# Reshaping a nanobody against TonB

The target is a TonB protein from an Acidobacteriota bacterium, possibly just one domain of it. TonB proteins relay energy to transporters in the bacterial outer membrane.

Target sequence: MTGEDIRPALPIRGSDPQVNPWELHEEGDVIVEITVDEAGNVVDKKILSSMGLAIDRKVLLALETWHFHPATRDGIPIPSRQDVHYHFKPS

The binder is a 115-residue nanobody, numbered sequentially along its chain rather than by an antibody scheme.

Starting sequence: QVQLVESGGALVQPGGSLRLSCAASGFTVSSYGSRWYRQAPGKEREWVAGMARGRGFRSYEDSVKGRFTISRDDARNTVYLQMNSLKPEDTAVYYCNVADDGSYWGQGTQVTVSS

Folding the sequences together gives this model.
């Protein structure tokens, strides 16, 4: 490495969104830009692609429960942003 | 024992597609985060894509976003990486990694994108 060894934040554990089958009327993605701090906590969330308020809210609530290994620069924890994709499909 | 076996690597032309497989045995893959890494000659291993445990939200390194898709088949205990619109810079040995502590790696599968 040339001193720019940047590694992304990686998810460890959290809860799934509690989306019920009757809430899914179409196949799609909820995409959220999350900010993960140096401690691995999700400290900001921005919806980039919506499937409606009810589904979006459940995704955002689930993401609050997630803990990450933080991103690092040359082994040192740094805050980071990434897009996370939840795919939902009606049964 | 715990084992991860990558397969599906091949020589393809630019713009082509490949699907890589990572078959796991000895543990339930959906109980852990699943990740694909790659290592080009003379470079450090870099993260490519990940899928969280459970229902599995997915995330991607910027250079592969929109071209690569990670997925998981729980019945086969297998993780996949679908690679579309392949470019010469995607040439690398691809490794899967399962377990949040980073302890389990496969042997790798070679992907070569060349005219």
């Amino acid at each position: 490495m040339t001193g720019e060894d940047i590694r992304p934040a990686l998810p460890i554990r959290g809860s799934d969104p509690q989306v019920n089958p009757w809430e899914l009327h179409e196949e799609g993605d909820v995409i959220v830009e999350i900010t993960v701090d140096e401690a691995g906590n999700v400290v900001d969330k921005k919806i980039l692609s919506s499937m409606g308020l009810a589904i979006d809210r459940k995704v955002l609530l689930a993401l609050e429960t997630w803990h990450f290994h933080p991103a690092t620069r040359d082994g040192i924890p740094i805050p980071s942003r990434q897009d996370v994709h939840y795919h939902f499909k009606p049964s | 024992q715990v084992q991860l076996v990558e397969s599906g690597g091949a020589l393809v032309q630019p713009g082509g597609s490949l699907r890589l497989s990572c078959a796991a045995s000895g543990f339930t893959v959906s109980s852990y985060g699943s990740r694909w890494y790659r290592q080009a000659p003379g470079k450090e291993r870099e993260w490519v894509a990940g899928m969280a445990r459970g229902r599995g939200f997915r995330s991607y390194e910027d250079s592969v976003k929109g071209r690569f898709t990670i997925s998981r088949d729980d019945a086969r205990n297998t993780v996949y990486l679908q690679m579309n619109s392949l470019k010469p810079e995607d040439t690398a040995v691809y490794y899967c990694n399962v377990a949040d502590d980073g302890s389990y790696w496969g042997q790798g599968t070679q992907v070569t994108v060349s005219s």

The target site includes the strand from Gln82 to Phe88, strand residues Leu10, Pro11 and Phe68, helical Leu63, and loop residues such as Arg7, Asp16 and Trp66.

Every structure and binding effect described here is a computed prediction, not a measurement. Each variant is built on the best design so far, called the parent, and compared with it.

## A52E + F57M

What comes of putting glutamate and methionine in CDR2? The variant scores far below the parent and has no reliable pose. In the parent, Ala52 rests on the target's Pro11 and Trp66, while Phe57 lies against those same residues and the target's Leu63, Phe68, Val84 and Tyr86. Adding charge to this greasy patch could be costly, as could removing the ring.

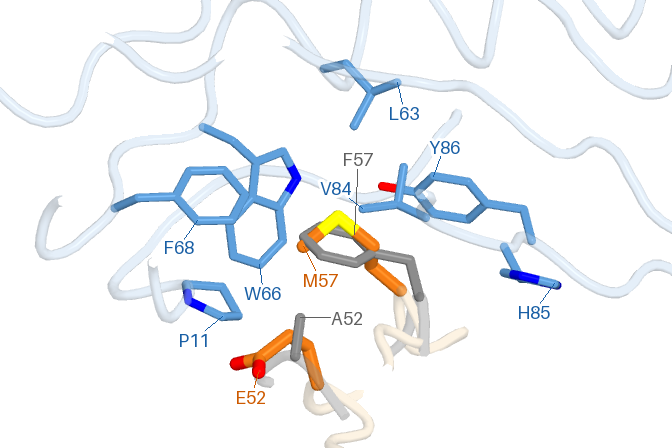
A52E + F57M near target residues Pro11, Trp66 and Phe68, with old side chains gray, new ones orange and the target's residues blue. In every panel, a dashed line is a polar contact in that particular model; only those that persist from model to model count as bonds in the text.

## R53N + R55I

Can two CDR2 arginines become neutral residues? Predicted affinity is much lower, and the placement is uncertain. The binder's Arg53 only grazes the target, but its Arg55 hydrogen-bonds to target Asp16 through the backbone and leans on Asp16 and Phe88. Branched, nonpolar isoleucine may suit that acidic neighbor poorly.

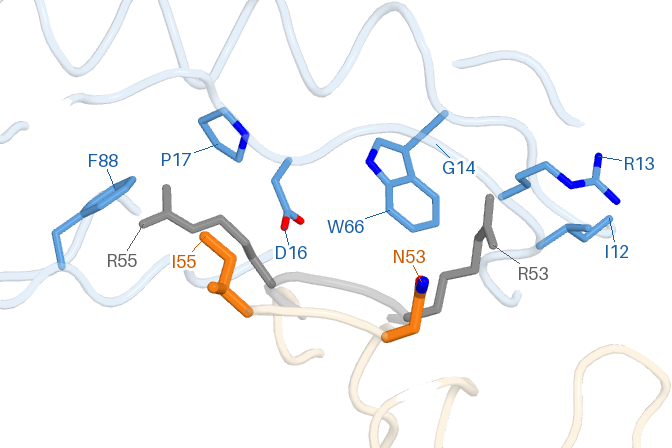
R53N + R55I beside target residues Arg13, Asp16 and Phe88.

## R53D + G56L

How do aspartate and leucine fare in the same loop? They are predicted to be severely damaging, leaving no dependable complex. Both original residues make only glancing contact, the binder's Gly56 with target His85, so lost contacts explain little. Glycine may permit a turn that leucine resists.

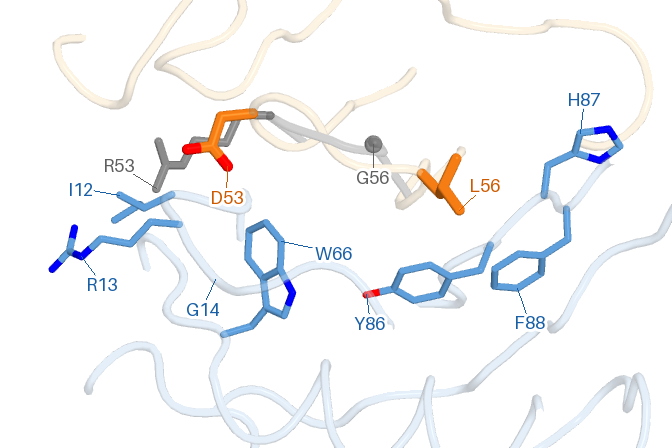
R53D + G56L with target residues Arg13, Trp66 and Tyr86.

## R35G + F57T

What if side chains shrink in both CDR1 and CDR2? This variant ranks far lower, without a convincing docking position. The parent's Arg35 sits against target Leu10, a contact glycine has no side chain to reproduce. Threonine probably covers little of the hydrophobic surface beneath the binder's Phe57.

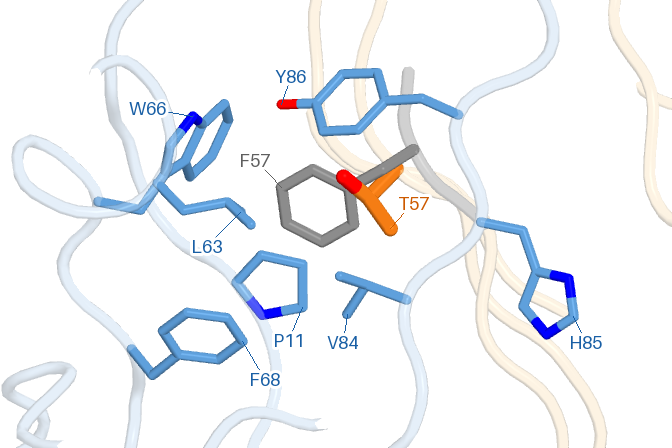
F57T overlaid on the parent's pose, near target residues Leu63, Phe68 and Val84.

## R53I + F57M

Does methionine at 57 behave differently with isoleucine at 53? The pair also scores far below the parent, with its pose unresolved. The binder's Ala52 is intact this time, which raises suspicion that flexible methionine cannot replace a flat ring against target Trp66 and Phe68. The isoleucine could contribute too.

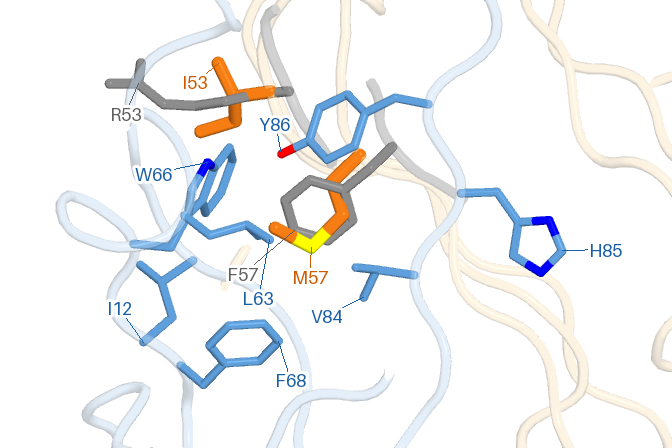
R53I + F57M among target residues Ile12, Trp66 and Phe68.

## R53S + F57L + R58M + S59V

What does a broader CDR2 rewrite do? Predicted affinity falls sharply, and no trustworthy arrangement emerges. Besides losing the Phe57 ring, the binder gives up the Ser59 hydroxyl, which valine lacks, and with it the parent's hydrogen bond to target Gln82. The parent's Arg58 pairs with target His85 backbone to backbone, a bond methionine could in principle keep.

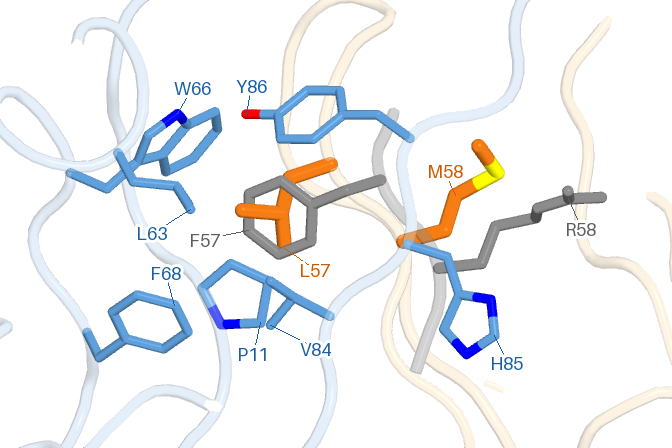
F57L + R58M near target residues Trp66, Val84 and His85.

## R55H + R58T

How does the binder respond to histidine and threonine in CDR2? The variant ranks higher and becomes the parent.

The binder's His55 keeps the backbone hydrogen bond to target Asp16 and the packing on Asp16 and Phe88. It also reaches target Tyr86 and hydrogen-bonds to the backbone of His87. The binder's Thr58 preserves the main-chain bond with target His85, and threonine generally favors strand geometry. Either substitution could account for the gain, which comes despite Phe57 losing touch with target Leu63.

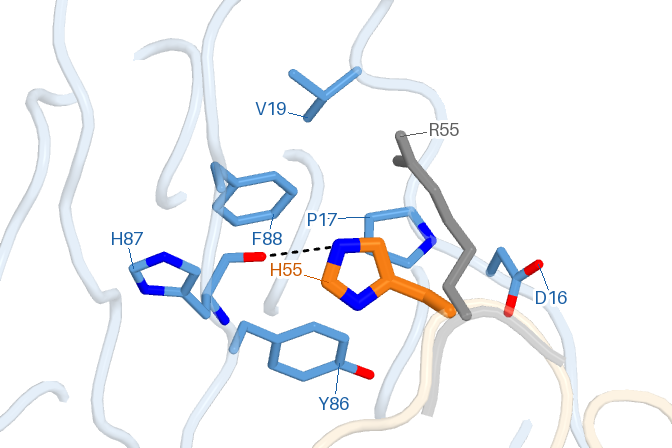
R55H with target residues Asp16, Tyr86, His87 and Phe88.

## R53I + H55T + T58I + S59D

What follows from changing those positions again, along with 53 and 59? The combination is predicted to be highly damaging, and its binding mode is unclear. It removes the parent's Arg53 from beside the like-charged target Arg13, but also discards the His55 ring and its reach to the target strand. The binder's new Asp59 may place a charge awkwardly near target Val84.

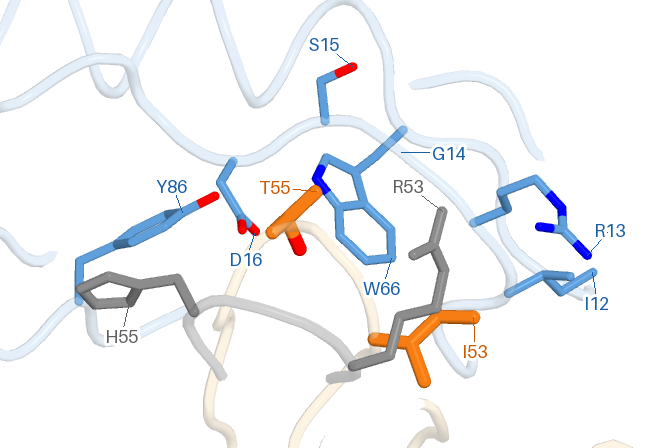
R53I + H55T superimposed on the parent's pose, by target residues Arg13, Asp16 and Tyr86.

## S34M + S59M + A99D + D101G

What happens when all three CDRs change together? This variant scores above the parent and takes its place.

At binder position 59, serine's hydrogen bond to target Gln82 gives way to methionine packing against target Leu10, Pro11, Gln82 and Val84. A long, flexible, nonpolar chain seems well matched to that surface. The binder's Asp99 just brushes target Pro11, while positions 34 and 101 make no lasting contact before or after. Met59 is the likeliest contributor, though it is not tested alone.

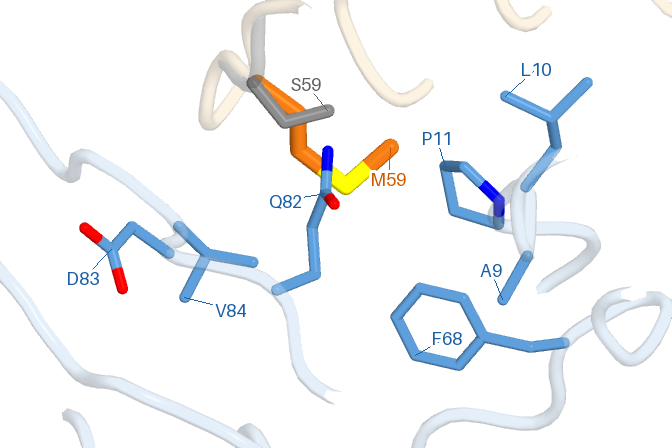
S59M among target residues Leu10, Pro11, Gln82 and Val84.

## T58M + M59S + D99E

Can methionine move to 58, with serine back at 59 and glutamate at 99? The result ranks much lower. The binder's Met58 keeps the backbone bond to target His85 and adds packing against it. Ser59 regains its hydrogen bond to target Gln82 but sheds methionine's nonpolar contacts, and Glu99 loses the light touch on target Pro11. This supports the inference that packing at 59 is worth more than the hydrogen bond.

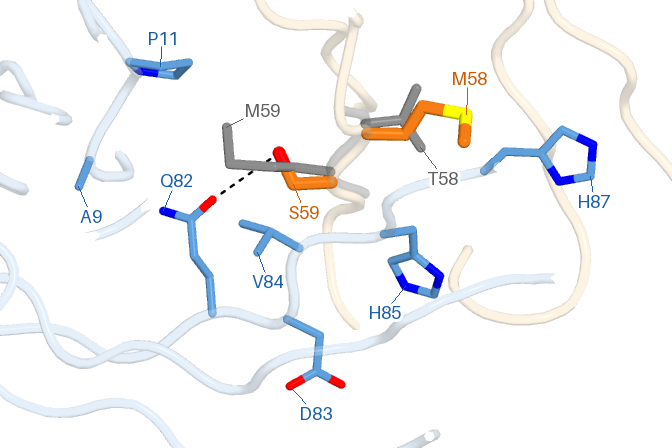
T58M + M59S beside target residues Pro11, Gln82, Val84 and His85.

## R53K + G54V + F57L + D99N

Are three fairly conservative swaps and a valine at 54 tolerated? Predicted affinity is far lower, with no credible pose. Lysine keeps the charge of the parent's Arg53, which now rests on target Arg13, and asparagine keeps roughly the size of Asp99. Likelier problems are valine straining the loop at Gly54, near target Asp16, and leucine underfilling the space Phe57 occupies.

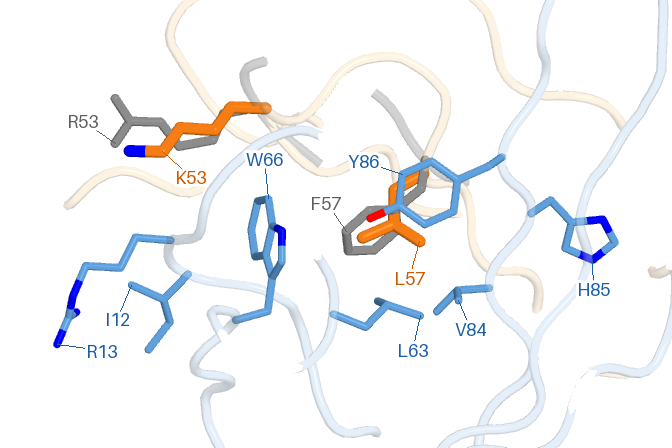
R53K + F57L laid over the parent's pose, with target residues Arg13, Trp66 and Tyr86.

## R53E + H55D + F57L

What about two acidic residues in CDR2, plus leucine at 57? The variant scores well below the parent, a large drop, and cannot be placed reliably. The binder's Glu53 might attract target Arg13, but Asp55 would face the like charge of target Asp16. Both rings that meet target Tyr86, the parent's His55 and Phe57, are also gone.

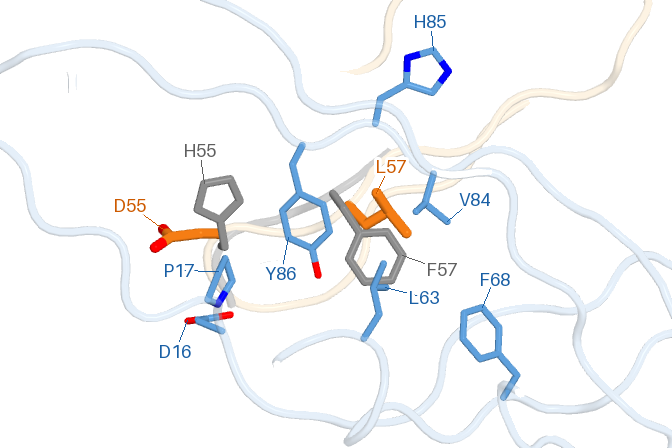
H55D + F57L mapped onto the parent's pose, near target residues Asp16, Phe68 and Tyr86.

## G54R + F57Y + T58N + M59H

How does tyrosine at 57 do amid three other polar substitutions? The set is predicted to be very damaging, and the docking is indeterminate. Tyrosine retains the ring but may push a hydroxyl into the target's hydrophobic patch. The binder also trades away flexible Gly54 and the Met59 chain lying on target Pro11 and Val84, so tyrosine cannot be judged separately.

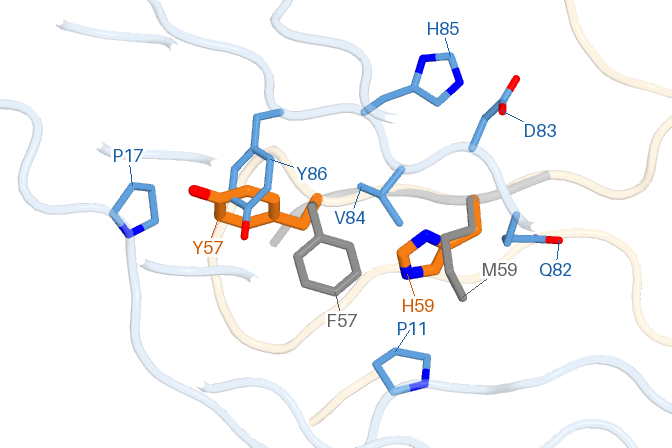
F57Y + M59H set on the parent's pose, by target residues Pro11, Gln82 and Val84.

## R35F + G54S + F57L + T58G

What if CDR1 gains a phenylalanine while CDR2 loses one? This design ranks far beneath the parent and has no settled pose. The binder's Phe35 could plausibly cover target Leu10 as Arg35 does, but is unlikely to stand in for Phe57. Glycine at 58 may also loosen the backbone that pairs with target His85.

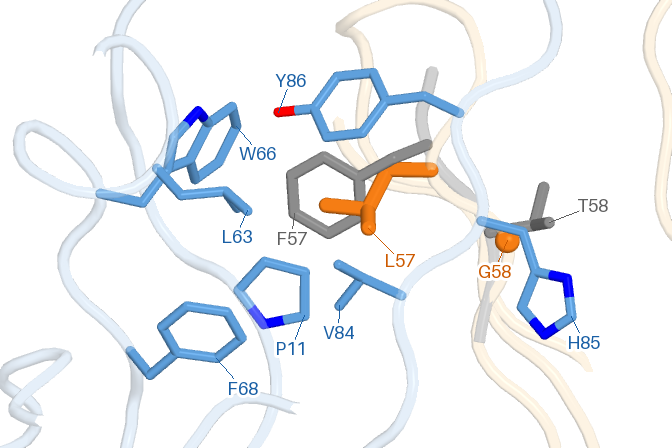
F57L + T58G overlaid on the parent's pose, with target residues Phe68, Val84 and His85.

## R53N + H55G + T58R + M59S

What happens when 58 and 59 revert, with asparagine at 53 and glycine at 55? Predicted affinity drops steeply, and the modelled complex is doubtful. Keeping the binder's Phe57 is evidently not enough. Gly55 has no side chain to lay on target Asp16 and Phe88, and Ser59 is too short to match methionine's reach to target Pro11 and Val84.

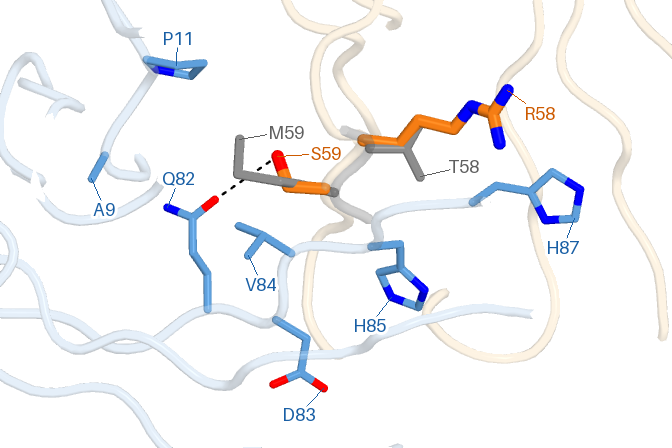
T58R + M59S near target residues Pro11, Gln82 and His85.

## Y32K + R53S + H55R

How does arginine's return to 55 play out with serine at 53 and lysine at 32? The combination is predicted to be advantageous and is carried forward.

The binder's Arg55 keeps the backbone bond to target Asp16 and packs on Asp16, Pro17 and Phe88, giving up histidine's contacts with Tyr86 and His87. Ser53 leaves target Arg13 and only skims Asp16 and Trp66, which may relieve charge repulsion. The binder's Phe57 regains target Leu63, while position 32 in CDR1 has no persistent contact either way. No single substitution can be credited.

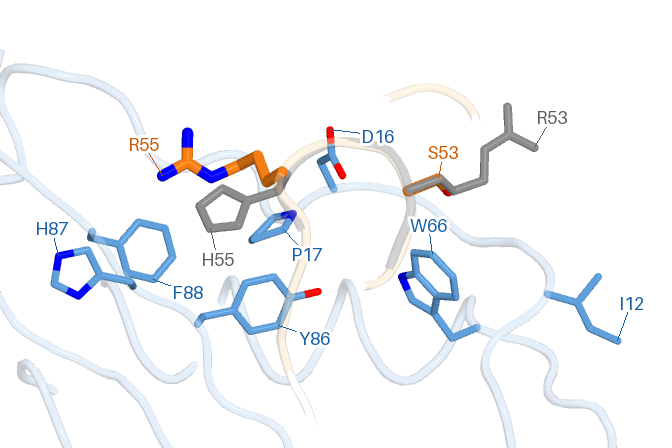
R53S + H55R beside target residues Asp16, Pro17, Trp66 and Phe88.

## The resulting design

The best design overall carries Y32K + S34M + R53S + R58T + S59M + A99D + D101G. It ranks far higher than the starting nanobody, and its interface is predicted with confidence.

Final sequence: QVQLVESGGALVQPGGSLRLSCAASGFTVSSKGMRWYRQAPGKEREWVAGMASGRGFTMYEDSVKGRFTISRDDARNTVYLQMNSLKPEDTAVYYCNVDDGGSYWGQGTQVTVSS

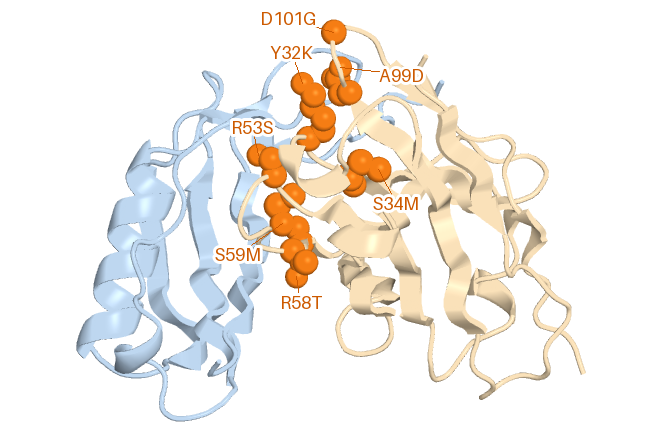
The whole final complex, with the target pale blue, the binder pale orange and side chains that differ from the start as orange spheres.

## What this target wants

The predictions favor an interface centered on CDR2. Phenylalanine at binder position 57 covers the target's hydrophobic patch around Trp66, Phe68 and Tyr86, with small Ala52 alongside. Every variant replacing that phenylalanine ranks far lower, although each carries other substitutions too.

Binder position 59 appears to suit a long nonpolar chain such as methionine, against target Pro11, Gln82 and Val84. Position 58 supplies a backbone bond to target His85, with threonine the retained choice. At 55, arginine or histidine spans target Asp16 and Phe88, while 53 can be as small as serine.

Outside CDR2, the binder's Arg35 and Trp47 cover target Leu10, and Tyr60 meets target Gln82 and His85. Framework residues Glu44 and Lys65 form salt bridges with target Arg7 and Asp83 respectively, and Arg45 bonds to target Arg7 through the backbone.

With the caveat that substitutions always come in groups, the predictions argue against losing the binder's Phe57, adding charge at 52, placing small, acidic or branched residues at 55, returning to serine at 59, or replacing the glycines at 54 and 56.